Mutations in a nanobody modelled against a bacterial DUF2914 domain

The starting design was a 113-residue nanobody that sat against strands and loops of its target, a bacterial DUF2914 domain-containing protein, using both its complementarity-determining regions (CDRs) and its framework. All structures and binding outcomes described here were computed, and none was measured.

Target sequence: MRVEEIGEAVEVIALFHSGRLSPLKFRWRENVYRVMRIQGGWTTDEGLTRYHHFAVVAEGPDVYELSYNERGHDWRIEKVSLVG

Starting nanobody sequence: EVQLVESGGGVVQPGGSLRLSCVASRISISKSRMAWYRQTPGNQRDWLATITKRGTAYYADSVKGRFTVSRDNAKNTVYLQMNSLRPEDTALYYCRDMREDYWGQGTLVTVSS

In silico complex, binder last:
Amino acid sequence: MRVEEIGEAVEVIALFHSGRLSPLKFRWRENVYRVMRIQGGWTTDEGLTRYHHFAVVAEGPDVYELSYNERGHDWRIEKVSLVG
Amino acid sequence: EVQLVESGGGVVQPGGSLRLSCVASRISISKSRMAWYRQTPGNQRDWLATITKRGTAYYADSVKGRFTVSRDNAKNTVYLQMNSLRPEDTALYYCRDMREDYWGQGTLVTVSS
């Protein structure tokens, strides 16, 4: 398994329900990926900004790490764990 | 308008084989990741296979070793070869263009003893 550092902006459709944020699908490099399972979630803080991170599985074996900027309300793809 | 049309479904005995086709019109699939899904009544669509624009294929564990996805960009077509079919493979099968998020209408596969 290899990890590729990405750090690109992405468009995400997400659900916010009962205080929980869940990404449902994202567009990355002209492809729409549908989230099939969220493997994990965590938060980090950088200064006054909190980020919500999600390790998601979509249509394939790879795991995608998405981050949500709580202050800017924008999403990024940070890493892809490639099954190799 | 853009259409993805699946074909090749039918009734087959357990252990049998079928080859599904998905023909695209009004878009070129040459730049798209393409995927196959299936759906049984009362359930969400299950992802089965993805093929990249360069032809690399990925499979769900439930079909790995039995199903093969391929593409023929000159014919604007994606295929799903299904071997060693089991009753639990009975479903409506969909193809999807991941670039523009288009879906076909589905083709029915019935595996019955």

Residues are numbered sequentially along each chain, not by an antibody scheme. The nanobody's CDR3 lay along target Val32, with Met98 making a backbone hydrogen bond to it. Nanobody Arg99 formed a salt bridge with target Glu30, and Asp101 did so with target Lys25 and Arg34. Nanobody Tyr37, Trp47, Thr50 and Arg96 gathered around target Glu59, while Tyr58 rested on target Pro61. Each mutant was made from and compared with the working design, the best found up to that point. Mutated positions always belong to the nanobody.

Changing serine 28 to threonine in CDR1 left predicted binding about the same. Ser28 had no stable contact with the target, so the added methyl group had no obvious partner. The mutant could not be placed with confidence and was not kept.

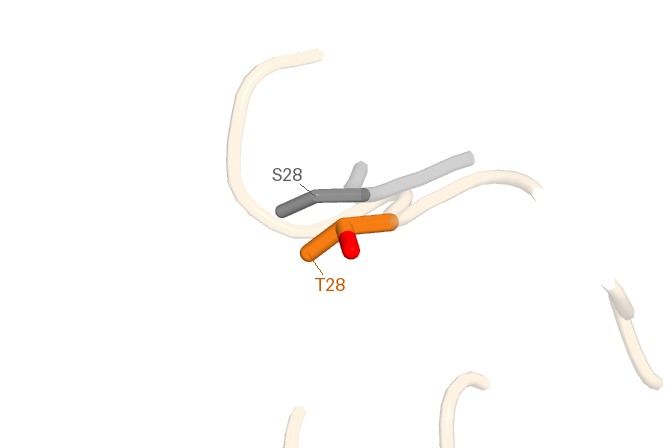
Serine 28 to threonine, with no target residue near enough to draw; close-ups show the old side chain in gray, the new one in orange and target residues in blue. In every panel, a dashed line is a polar contact in that particular model; some don't hold up in repeat predictions, and the text doesn't count them.

With threonine 50 to glutamate in CDR2 and aspartate 101 to glutamate in CDR3, predicted binding was weaker. Thr50 had hydrogen-bonded to the backbone of target Glu59, and Asp101 had paired with target Lys25 and Arg34. The mutant's position was uncertain. An acid beside Glu59 could be repelled, and a longer acid at 101 could misalign the salt bridges, but the two effects could not be separated.

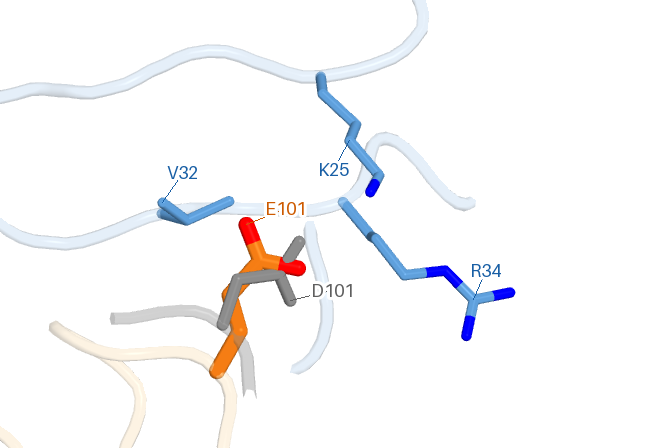
Aspartate 101 to glutamate, with target Lys25, Val32 and Arg34.

The tyrosine 58 to valine mutant, in CDR2, was predicted to bind more weakly. The tyrosine had packed against target Pro61, and no reliable binding mode emerged with valine, which may have been too short to cover the proline.

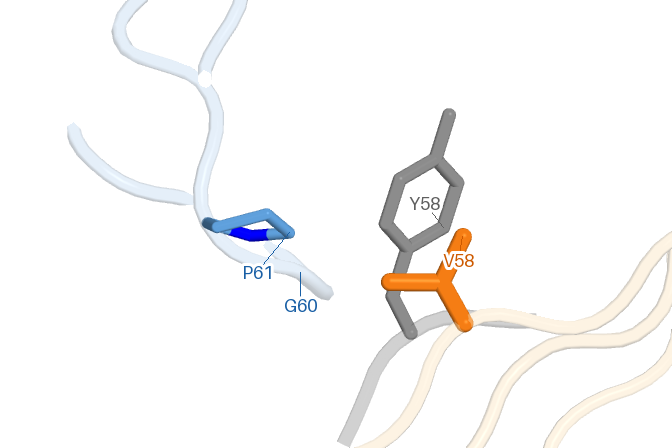
Tyrosine 58 to valine, with target Gly60 and Pro61.

Arginine 99 to histidine with aspartate 101 to lysine made little difference to predicted binding. The nanobody nevertheless moved to a different pose. The contacts of Arg99 with target Arg27 and Glu30 disappeared, as did the Asp101 salt bridges, and neither new residue found a steady partner. The contacts did not explain the level outcome, and the starting design remained the working design.

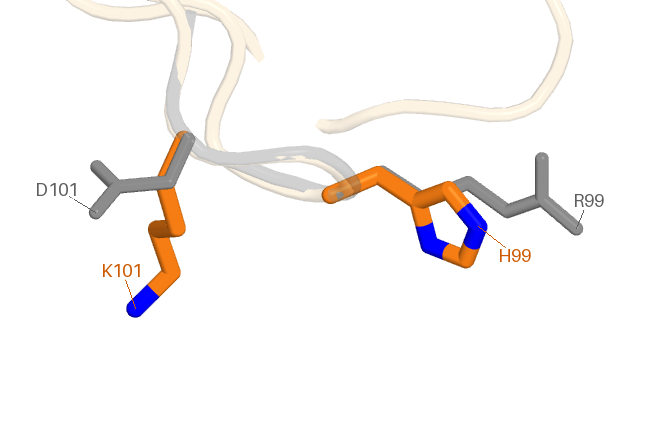
Arginine 99 to histidine and aspartate 101 to lysine, with the old binder laid onto the new pose and no target residue near enough to draw.

When tyrosine 58 to phenylalanine was combined with methionine 98 to serine, predicted binding was stronger. Phe58 still packed on target Pro61. Ser98 retained the backbone bond to target Val32 and replaced methionine's packing against Tyr33 and Glu59 with a hydrogen bond to Glu59. Nanobody Arg33 also gained a bond to the Glu59 backbone. A small hydroxyl group plausibly suited this acidic neighbor, although the mutant alone could not apportion credit. Both mutations were carried forward.

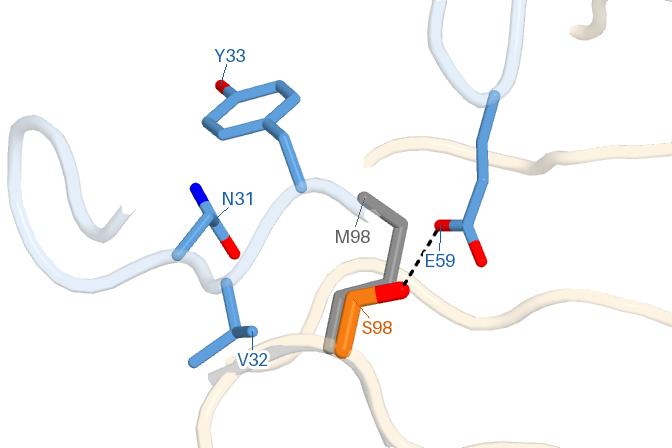
Methionine 98 to serine, with target Asn31, Val32, Tyr33 and Glu59.

Aspartate 101 to glycine made predicted binding much weaker. In the working design, Asp101 formed a salt bridge with target Lys25 and packed on Val32. Glycine has no side chain for either role and may also have loosened CDR3; the mutant had no dependable pose.

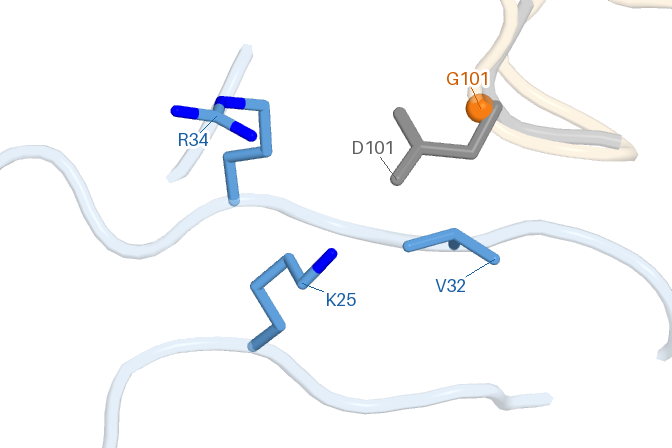
Aspartate 101 to glycine, laid onto the earlier design's pose, with target Lys25, Val32 and Arg34.

Predicted binding after arginine 99 to lysine was essentially unchanged. Lysine preserved the backbone hydrogen bond to target Arg27 but lost the packing and salt bridge with Glu30, while nanobody Asp101 regained its bridge to target Arg34. The link from position 99 to Glu30 thus appeared dispensable or readily offset. Arginine was retained.

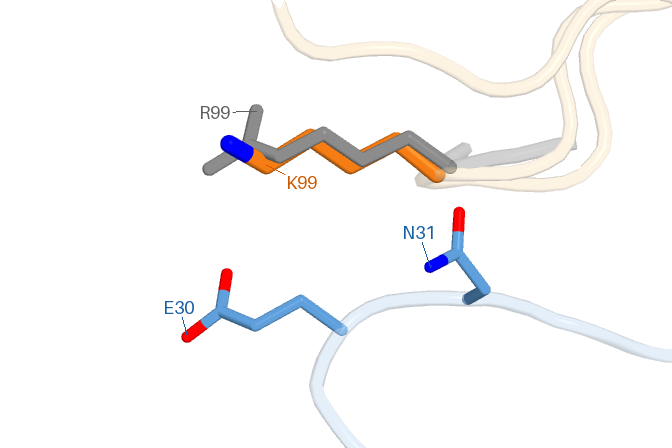
Arginine 99 to lysine, with target Glu30 and Asn31.

The threonine 50 to isoleucine mutant was predicted to bind more tightly. It exchanged a hydrogen bond to the backbone of target Glu59 for packing against that residue. Nanobody Ala35 also packed on Glu59, Trp47 reached target Pro61, and Asp101 bridged to target Arg34, although packing of Tyr37 on target Met36 and of Arg96 on target Arg34 was lost. Even a glutamate has nonpolar carbons, and isoleucine probably covered them better. This mutant became the working design.

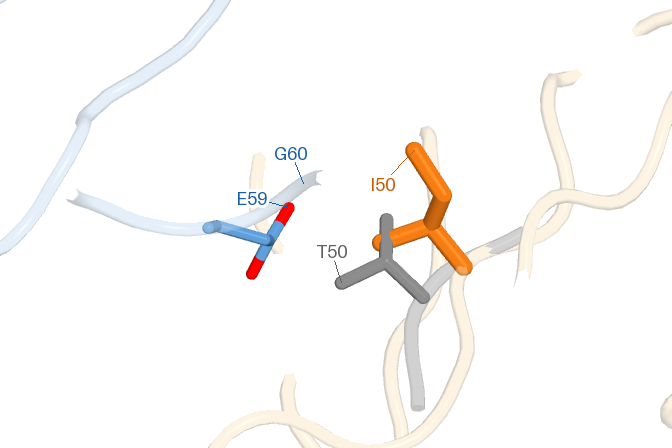
Threonine 50 to isoleucine, with target Glu59 and Gly60.

Pairing arginine 99 to lysine with aspartate 101 to phenylalanine gave far weaker predicted binding. Arg99 had bonded through its backbone to target Arg27, and Asp101 had bridged Lys25 and Arg34; the mutant could not be positioned reliably. Since Lys99 alone had been tolerated in the previous working design, the likelier cause was an uncharged ring where the target offered positive charges.

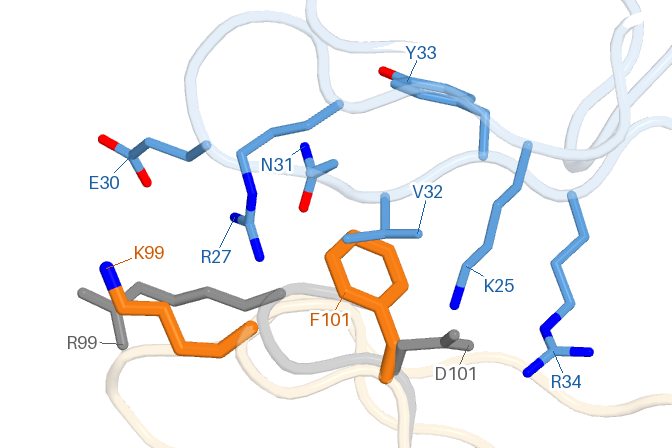
Arginine 99 to lysine and aspartate 101 to phenylalanine, laid onto the earlier design's pose, with target Lys25, Arg27, Arg34 and the Glu30 to Tyr33 stretch.

For arginine 99 to tyrosine with aspartate 101 to tyrosine, predicted binding was much weaker. The pose changed, and the Asp101 salt bridges were gone. Tyr99 packed among target Trp28, Tyr64, Val80 and Leu82 and hydrogen-bonded to Arg29, Asp62 and Tyr64, while Tyr101 lay against Arg29. These new contacts evidently did not compensate for the original arrangement.

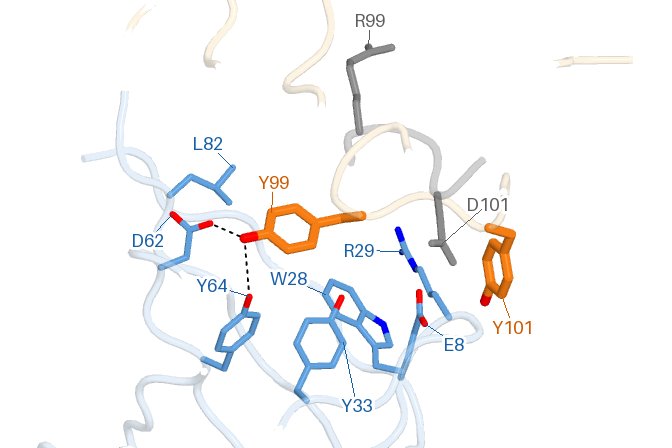
Arginine 99 to tyrosine and aspartate 101 to tyrosine, with the old binder laid onto the new pose and target residues including Trp28, Arg29, Asp62, Tyr64 and Leu82.

The CDR2 mutant lysine 53 to tyrosine was predicted to bind far more weakly. Lys53 formed a salt bridge with target Glu30 in the working design, whereas tyrosine made no lasting contact. Nanobody Ser98 switched its hydrogen bond from target Glu59 to Asn31, and Ala35 and Trp47 lost their packing on Glu59 and Pro61, respectively. Although some packing returned elsewhere, the salt bridge seemed to help seat the wider interface.

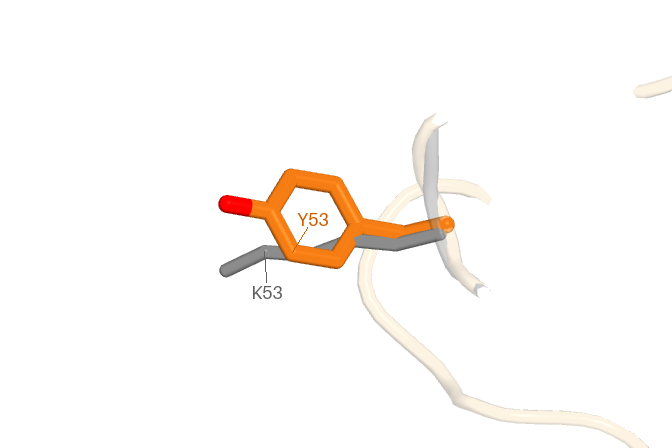
Lysine 53 to tyrosine, with the old binder laid onto the new pose and no target residue near enough to draw.

Changing serine 98 to methionine left predicted binding much weaker. Ser98 had bonded to target Val32 and Glu59, and with the original residue restored the pose became uncertain. This isolated the value of serine in the working design, probably its small size and hydroxyl group, though methionine had been accommodated in the starting design.

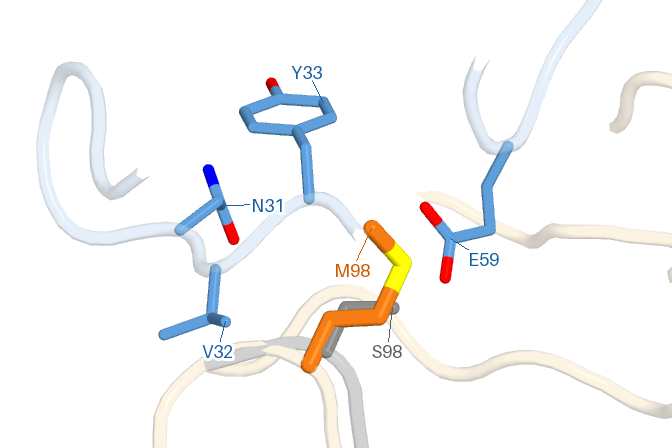
Serine 98 to methionine, with target Asn31, Val32, Tyr33 and Glu59.

With serine 98 to tyrosine, predicted binding was far weaker, and no convincing pose was found. Tyrosine also carries a hydroxyl, but at the end of a bulky ring that presumably could not fit where serine linked target Val32 and Glu59.

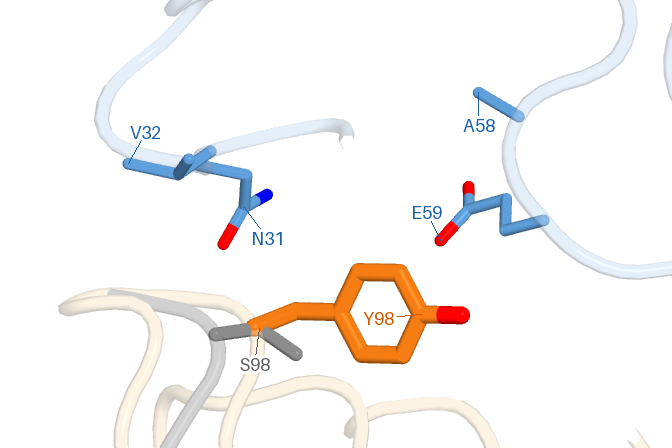
Serine 98 to tyrosine, with target Asn31, Val32, Ala58 and Glu59.

Lysine 53 to arginine produced weaker predicted binding. Despite its positive charge, arginine did not maintain the salt bridge with target Glu30. As with Tyr53, Ser98 turned from target Glu59 to Asn31, and the Ala35 and Trp47 packing on Glu59 and Pro61 was lost. The penalty was smaller than for tyrosine, suggesting that both charge and side-chain shape mattered.

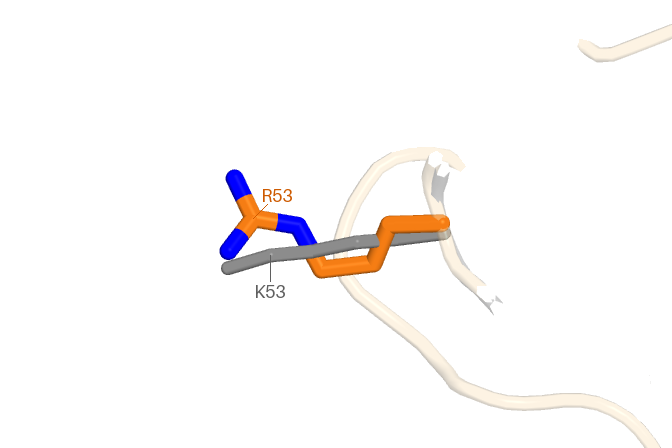
Lysine 53 to arginine, with the old binder laid onto the new pose and no target residue near enough to draw.

Phenylalanine 58 to isoleucine made predicted binding stronger. Both residues packed on target Pro61, and nanobody Ala35 lost its contact with target Glu59, so the contacts did not account for the gain. Isoleucine, one carbon longer than valine, may reach the proline while fitting more snugly than a ring. The mutation was carried forward.

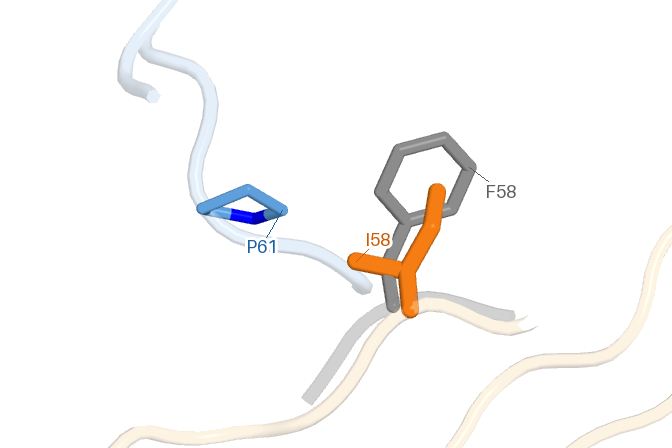
Phenylalanine 58 to isoleucine, with target Pro61.

The isoleucine 50 to threonine mutant was predicted to bind much more weakly. Threonine still packed on target Glu59 but did not recover its earlier backbone hydrogen bond. Nanobody Arg33 lost its packing and backbone bond there, and Tyr37 lost its packing, suggesting that isoleucine supported the surrounding contacts. Ile50 was retained.

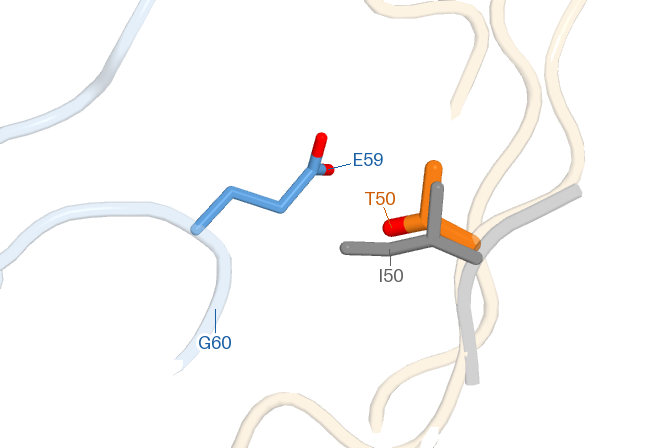
Isoleucine 50 to threonine, with target Glu59 and Gly60.

The best design overall carried threonine 50 to isoleucine, tyrosine 58 to isoleucine and methionine 98 to serine. It had a confidently modelled interface and was predicted to bind far more tightly than the starting design.

Final nanobody sequence: EVQLVESGGGVVQPGGSLRLSCVASRISISKSRMAWYRQTPGNQRDWLAIITKRGTAIYADSVKGRFTVSRDNAKNTVYLQMNSLRPEDTALYYCRDSREDYWGQGTLVTVSS

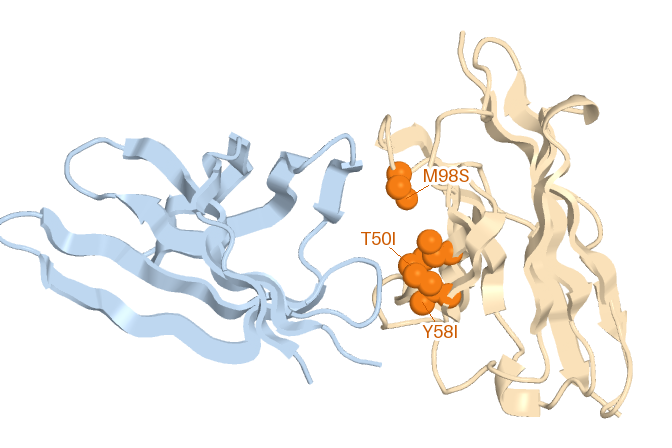
The final complex, with the target in pale blue, the nanobody in pale orange and side chains that differ from the start as orange spheres.

The predictions favored a binder that enclosed target Glu59, meeting its charge with Arg33 and Arg96, hydrogen-bonding through Tyr37 and a small Ser98, and packing against it with a nonpolar Ile50. Target Pro61 was best covered by Ile58, alongside Trp47. Framework Gln44, Asp46 and Trp47 met target Met36, and Trp103 packed on target Arg34, though these positions, like 33, 37 and 96, were never varied. Along the strand, the models favored a CDR3 backbone bond to target Val32 and Asp101 facing target Lys25 and Arg34, while target Glu30 was best served by Lys53. Position 99 tolerated lysine. The predictions argued against bulky residues at 98, glycine or aromatic rings at 101, tyrosine or arginine at 53, valine at 58 and a return to threonine at 50.